Mutations in a minibinder against an Rrf2 family transcriptional regulator

The target was an Rrf2 family transcriptional regulator from Epsilonproteobacteria.

Target sequence: MPLISTKGVYGLTAMYELSKYEDESPMQIKEISSNANIPQNYLEQLLGKLRRAELVKSIRGAKGGYVLAKKPEDISVKDILVALEGDLKIIDSKADNPILNIFFDDAKKSTKELFDISLAKLDEYQDRYNEFLHYSI

Starting binder sequence: SPTPEEEAAYERAEEAAEATIAELKARGATEDEYEDAKDALQDEFEREVGERSPEMLDRMSQRLNTLFREAAQ

Backbone model:
Amino acid sequence: MPLISTKGVYGLTAMYELSKYEDESPMQIKEISSNANIPQNYLEQLLGKLRRAELVKSIRGAKGGYVLAKKPEDISVKDILVALEGDLKIIDSKADNPILNIFFDDAKKSTKELFDISLAKLDEYQDRYNEFLHYSI
Amino acid sequence: SPTPEEEAAYERAEEAAEATIAELKARGATEDEYEDAKDALQDEFEREVGERSPEMLDRMSQRLNTLFREAAQ
């Protein structure tokens, strides 16, 4: 079973689309669904979880939709994954070898630190993708 | 097309949803408890069918939304 499921991948993608949305109006679920390529009924459930975790707000009415509840720099990837996956249990056992337990503790810490990056910082991957496209042309 | 295993998981989730809704009604559960139960049913379905079937995940979500909306009437 993967550490991050489809739920986590889709939820992170939806949050990323919200962070890139430059219109001041809320982003409609149809637009999130289309841009993120997430089926709309499943996306509705994910956005419900994210709203209850106070990572998004739903705005009612004809001009309604979804907005981030916090600035992108104040939302970590870990916050999103915990809201959707629950506690991220990377290693849930102890070895009978104390030396290996030191290694496993370091591995857990490093993995959690990787997920501490902000939603805003994910934009740095855009630069890597742009570089990839240059090599492909 | 869903596999027989995916269809069986879908049917088990429907039956679990109906049983869960009946229990929630019997104890006068809150809206939050209904939402938590719906989320848990979807999560269990996802664990059974895995990541390969976005269409089945969406189908289950639509079905659970319908069942829980009707229960709230």

All structures and changes in binding were predicted by computation for each variant, and none was measured.

1. Lys38Met, in helix 2 of the binder, was computed to be about neutral relative to the starting binder, which served as the template. Lysine and methionine alike only grazed target Gln45. Elsewhere, binder Glu35 gained a salt bridge to target Arg51, while binder Glu51 lost its packing against target Ser5 and Thr6. The template was kept.

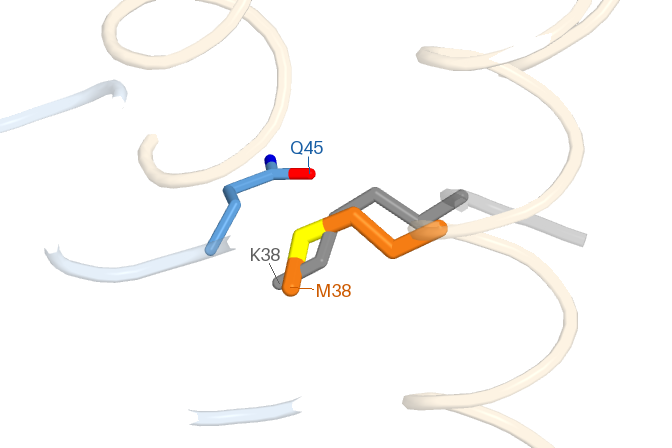
Lys38Met beside target Gln45, with the old side chain in gray, the new one in orange and the target residue in blue. The close-ups each come from a single predicted structure, whose polar contacts are dashed; the discussion ignores those that don't recur across predictions.

2. Leu57Lys + Asp58Asn, in helix 3, was disfavored by the calculation and was not retained. In the template, Leu57 lay against target Tyr42, and Asp58 touched target Pro39 and hydrogen-bonded to target Asn41 and to the backbone of Asn41 and Tyr42. The mutant could not be placed reliably on the target. Either a charge beside the aromatic ring or the loss of a carboxylate suited to backbone amides may have been responsible.

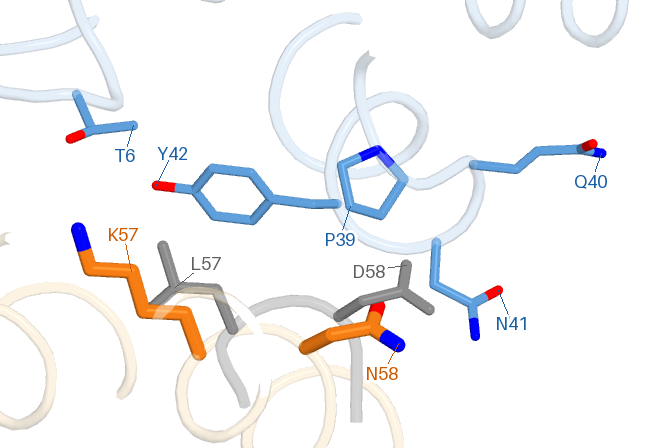
Leu57Lys + Asp58Asn with target Thr6, Pro39, Gln40, Asn41 and Tyr42.

3. Gln42Tyr, in helix 2, was computed to be unfavorable, so the glutamine stayed. Binder Gln42 had rested against target Tyr42 and Gln45, whereas the mutant had no dependable predicted binding mode. A rigid aromatic ring may have been too bulky for the space that the flexible glutamine occupied.

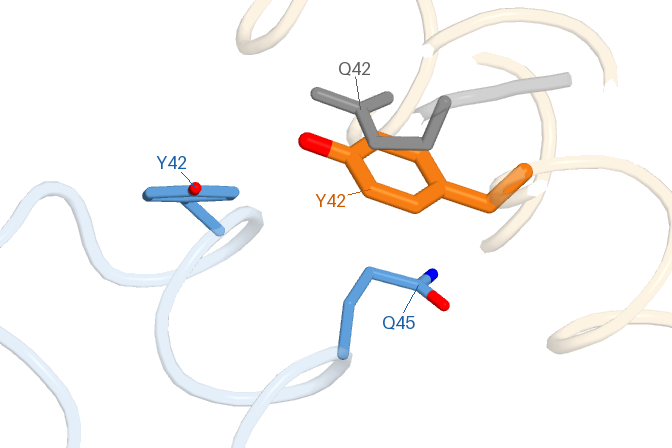
Binder mutation Gln42Tyr with target Tyr42 and Gln45.

4. Glu51Asn, in the loop between helices 2 and 3, left the prediction essentially unchanged and was not adopted. The glutamate had contacted target Pro2, Ser5 and Thr6. Asparagine kept only Thr6, adding a backbone hydrogen bond there, and binder Pro54 came against target Pro39. The loop appeared able to exchange contacts at little cost.

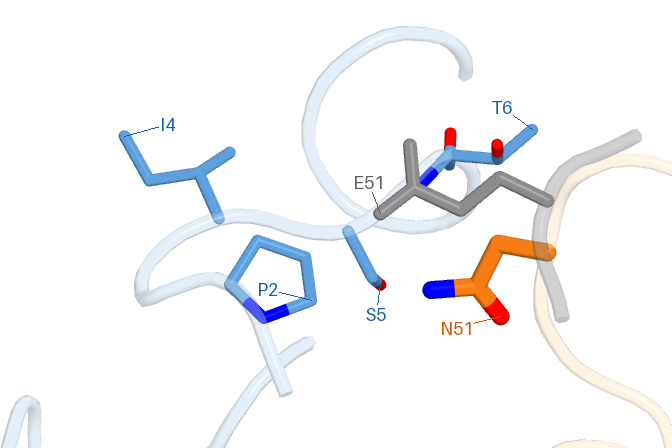
Glu51Asn with target Pro2, Ile4, Ser5 and Thr6.

5. Asp43Gln, in helix 2, was disfavored by the calculation, and the template stood. Binder Asp43 had formed salt bridges with target Lys7 and Lys49, which a neutral amide cannot reproduce. The modelled complex became too uncertain to interpret, suggesting that a negative charge between these lysines helped to position the binder.

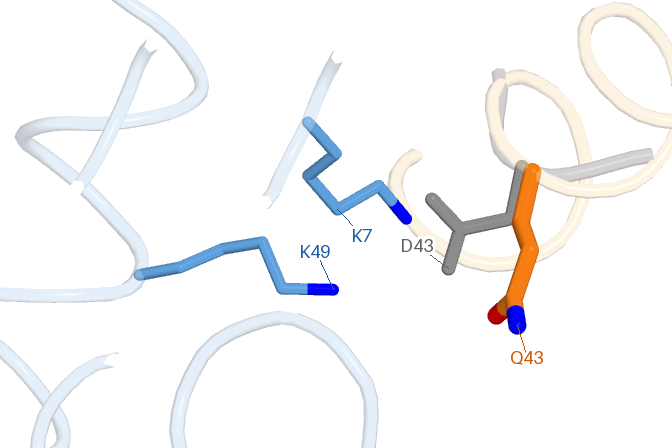
Asp43Gln with target Lys7 and Lys49.

6. Asp43Tyr + Gln62His, in helices 2 and 3 respectively, was computed to be unfavorable and was set aside. The mutations removed the carboxylate that paired with target Lys7 and Lys49 and the glutamine that touched target Asn41, and no reliable arrangement of the chains emerged. Given design 5, the loss of binder Asp43 was a plausible cause, although the histidine was not tested separately.

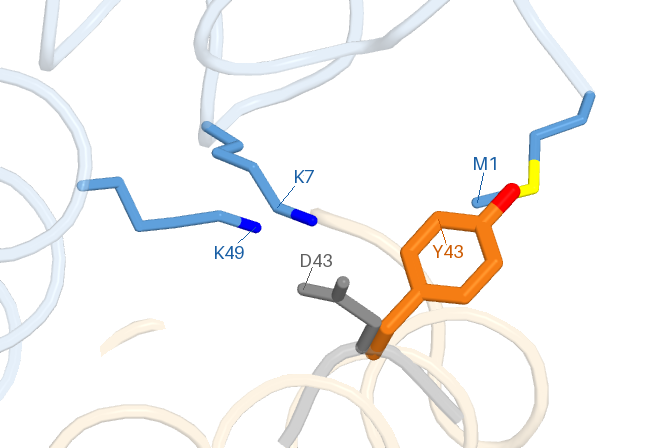
Asp43Tyr with target Met1, Lys7 and Lys49.

7. Glu7Gln, in helix 1, made no appreciable difference to the calculation. Neither side chain had a persistent contact with the target, so this charge probably mattered little to the interface. The template kept its glutamate.

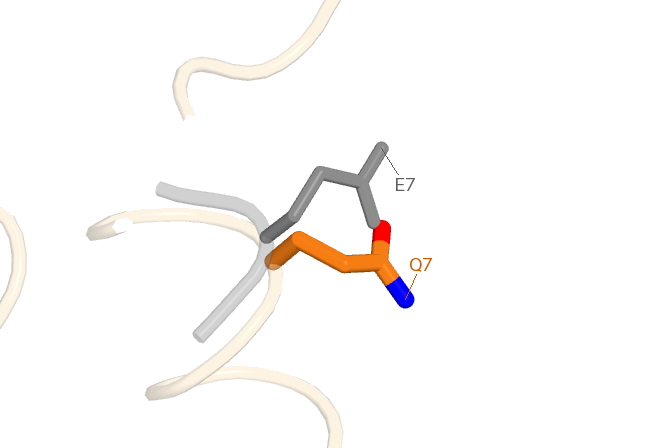
Glu7Gln, with no target residue near enough to be drawn.

8. Gln62Asn, in helix 3, was neither favored nor disfavored and was not carried forward. Both residues packed against target Asn41. Shortening the side chain by a methylene while keeping its amide was apparently tolerated at this contact.

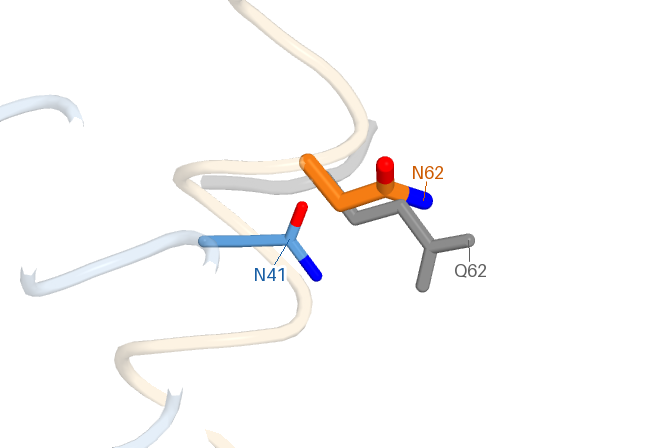
Gln62Asn with target Asn41.

9. Asn65Met, in helix 3, was favored by the calculation, and this design became the template. Asparagine had scarcely reached target Asn41 and Glu44, whereas methionine packed against both. Its longer, flexible side chain probably spanned the gap and covered the nonpolar portions of these polar residues. Elsewhere, binder Glu35 gained packing against target Arg52, binder Glu51 a hydrogen bond to target Thr6, and binder Pro54 a contact with target Pro39.

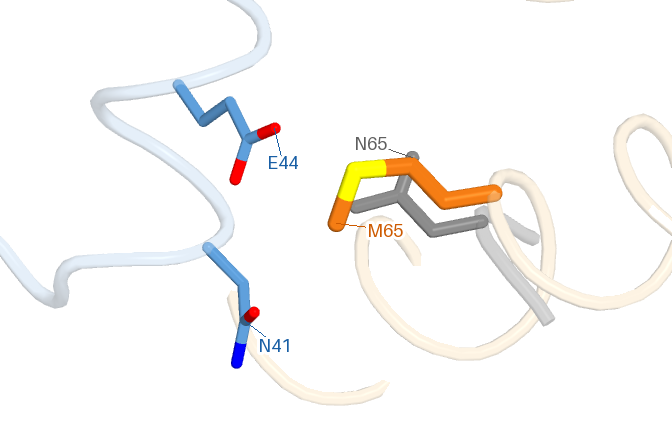
Asn65Met with target Asn41 and Glu44.

10. Lys38Met + Gln62Lys, in helices 2 and 3, was computed to be favorable, and both mutations joined Met65 in the template. Binder Met38 settled against target Gln45, which the lysine had only brushed, and binder Lys62 preserved the contact with target Asn41. A salt bridge also appeared between binder Arg69 and target Glu44. Lys38Met alone had been neutral in design 1, but on a different template, so the gain could not be assigned to either mutation.

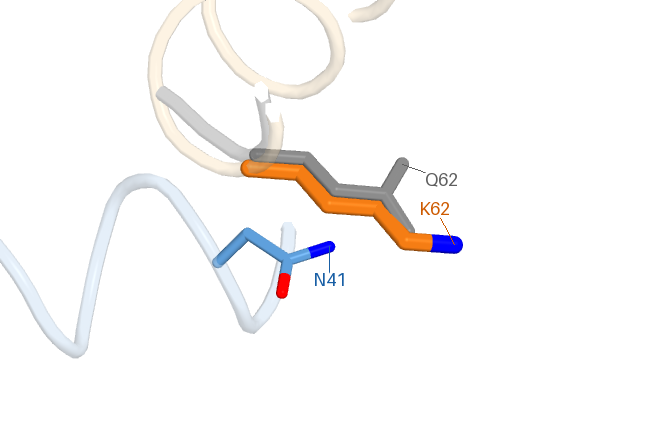
Gln62Lys with target Asn41.

11. Glu51Asn, repeated in the loop of the updated template, was again computed to be about neutral. The glutamate had packed against target Ser5 and Thr6 and hydrogen-bonded to Thr6, including its backbone. Asparagine retained only the packing against Thr6, which suggested that those hydrogen bonds contributed little. The mutation was not kept.

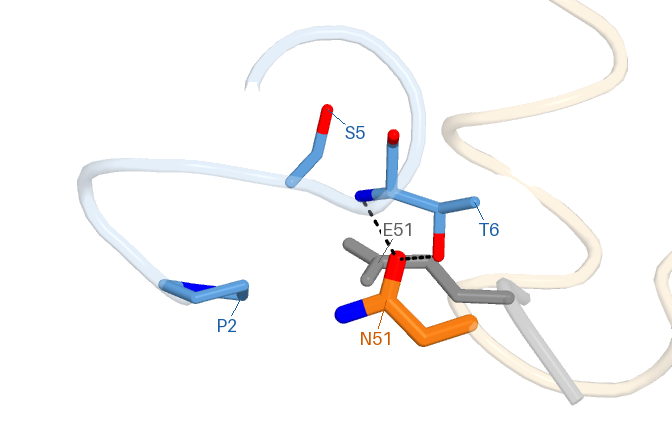
Glu51Asn with target Pro2, Ser5 and Thr6.

12. Met38Gln, in helix 2, was disfavored by the calculation, and methionine was retained. Glutamine is similar in length but more polar, and it made only marginal contact with target Gln45. A new salt bridge from binder Glu35 to target Arg51 did not compensate. Nonpolar packing at binder position 38 therefore seemed useful in this template, although methionine had offered no advantage in the starting binder.

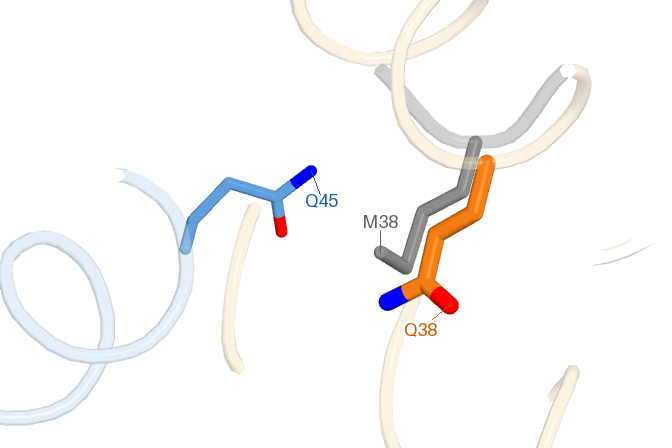
Met38Gln with target Gln45.

13. Leu57Gly, in helix 3, was computed to be unfavorable and was dropped. Leucine had leaned on target Tyr42, but glycine made no lasting contact, and the salt bridge from binder Glu46 to target Lys7 also disappeared. Removing the side chain probably uncovered part of the tyrosine ring, and glycine may also have loosened the helix. This was consistent with design 2, in which the same leucine had been replaced.

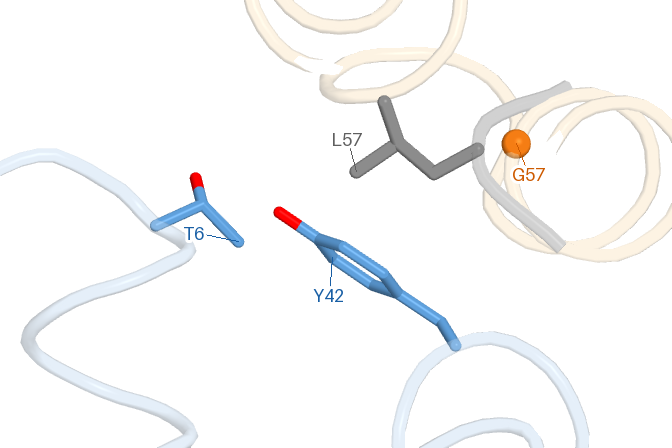
Leu57Gly with target Thr6 and Tyr42.

14. Glu18Pro, in helix 1, was favored by the calculation and entered the template. Neither residue engaged the target consistently, although new packing appeared between binder Asp32 and target Arg52 and between binder Ser61 and target Gln45. The contacts at the mutated site did not explain the result. Proline usually disturbs a helix, and an indirect shift of the binding helices was only a possibility.

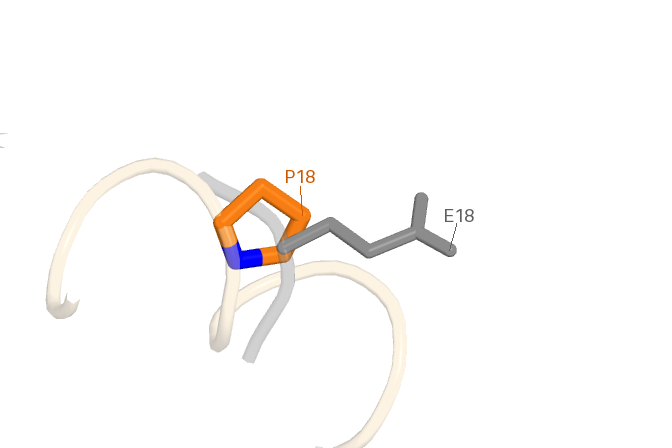
Glu18Pro, with no target residue close enough to be shown.

15. Glu11Arg + Gln42Phe, in helices 1 and 2, was disfavored by the calculation, leaving the template unchanged. Binder position 11 had no stable target contact before or after. Phenylalanine still met target Tyr42 and Gln45, but binder Met38, Glu46 and Pro54 lost their packing against target Gln45, Tyr42 and Pro39, respectively. Binder Glu51 gained packing and a hydrogen bond with target Thr6. As in design 3, an aromatic ring may have fitted poorly at binder position 42, though an effect of the arginine could not be excluded.

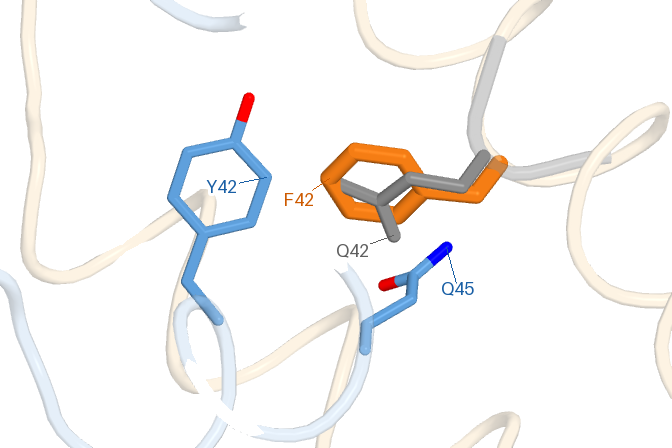
Binder mutation Gln42Phe with target Tyr42 and Gln45.

16. Glu35Thr + Glu46Met, both in helix 2, was computed to be unfavorable and was not adopted. Binder Glu35 had packed and formed a salt bridge with target Arg52, which threonine hardly reached. Binder Glu46 had paired with target Lys7 and both packed against and hydrogen-bonded to target Tyr42, whereas methionine touched target Thr6 instead. Nearby salt bridges were rearranged: binder Asp32 moved from target Arg51 to Arg52, binder Asp39 moved from target Arg52 to Lys49, and binder Asp43 lost target Lys49. Removing acids from opposite this basic surface was the likely cause, but the mutations were not separated.

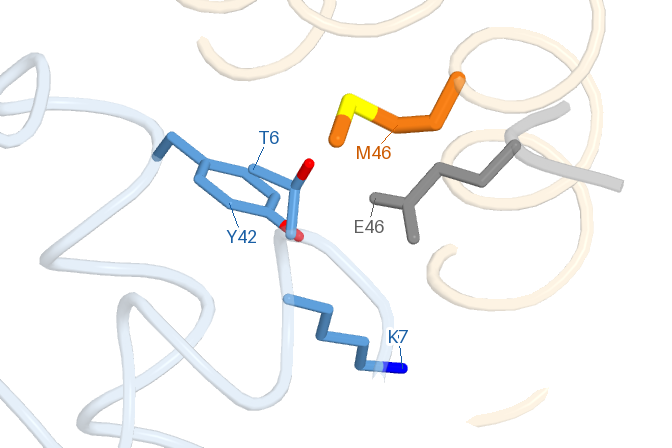
Glu46Met with target Thr6, Lys7 and Tyr42.

17. Asp36Glu, in helix 2, had little computed effect, and the aspartate remained. The longer side chain gave up the salt bridge to target Arg52 and only skimmed that residue, while binder Glu35 lost its packing against it. Neighboring binder acids also paired with this arginine, which may have made the lost bridge dispensable.

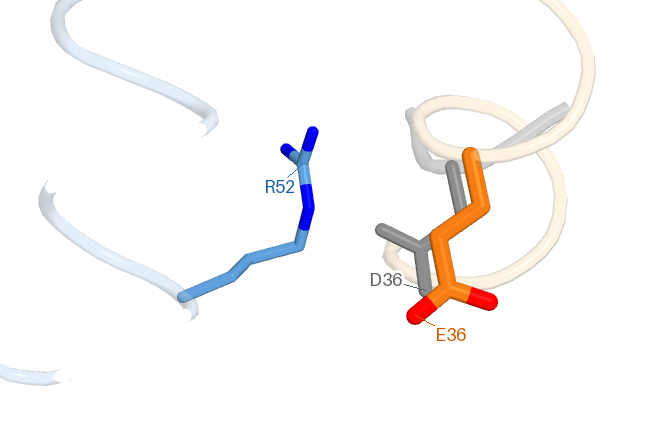
Asp36Glu with target Arg52.

The best design overall was design 14, which carried Glu18Pro + Lys38Met + Gln62Lys + Asn65Met. The calculation favored it over the starting binder by a large margin, and its interface was predicted with confidence.

Final binder sequence: SPTPEEEAAYERAEEAAPATIAELKARGATEDEYEDAMDALQDEFEREVGERSPEMLDRMSKRLMTLFREAAQ

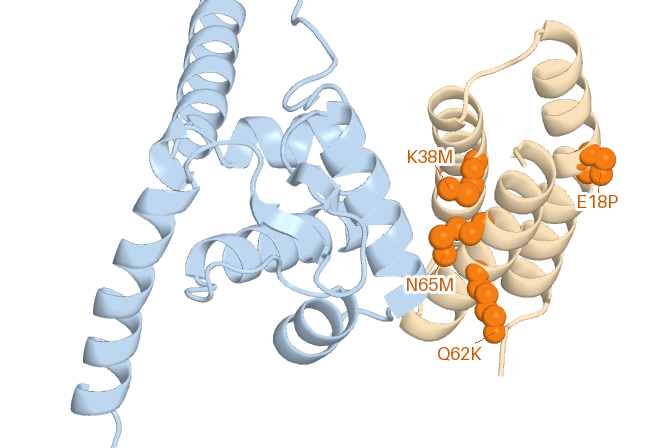
The final complex, with the target in pale blue, the binder in pale orange and the side chains that differ from the starting binder as orange spheres.

Taken together, the predictions favored an acidic face on binder helix 2 opposite the basic residues of the target. Binder Asp32 paired with target Arg51, binder Glu35, Asp36 and Asp39 with target Arg52, binder Asp43 with target Lys7 and Lys49, and binder Glu46 with target Lys7. The evidence for a required carboxylate was most direct at binder Asp43. On the same helix, the preferred residues were glutamine at position 42, against target Tyr42 and Gln45, and, in the later templates, methionine at position 38, against target Gln45.

On binder helix 3, the predictions favored leucine at position 57 against target Tyr42 and a long nonpolar side chain, methionine, at position 65 against target Asn41 and Glu44. The best design also kept hydrogen bonds from binder Asp58 to the target backbone and from binder Ser61 to target Gln45, along with a salt bridge from binder Arg69 to target Glu44, although none of these residues was tested alone. Binder positions 7, 36, 51 and 62 tolerated modest substitutions, while the predicted benefit of Pro18 offered no general rule. The calculations argued against neutralizing binder Asp43, removing the acids at positions 35 and 46 together, placing an aromatic ring at position 42, or giving up the hydrophobic side chain at position 57.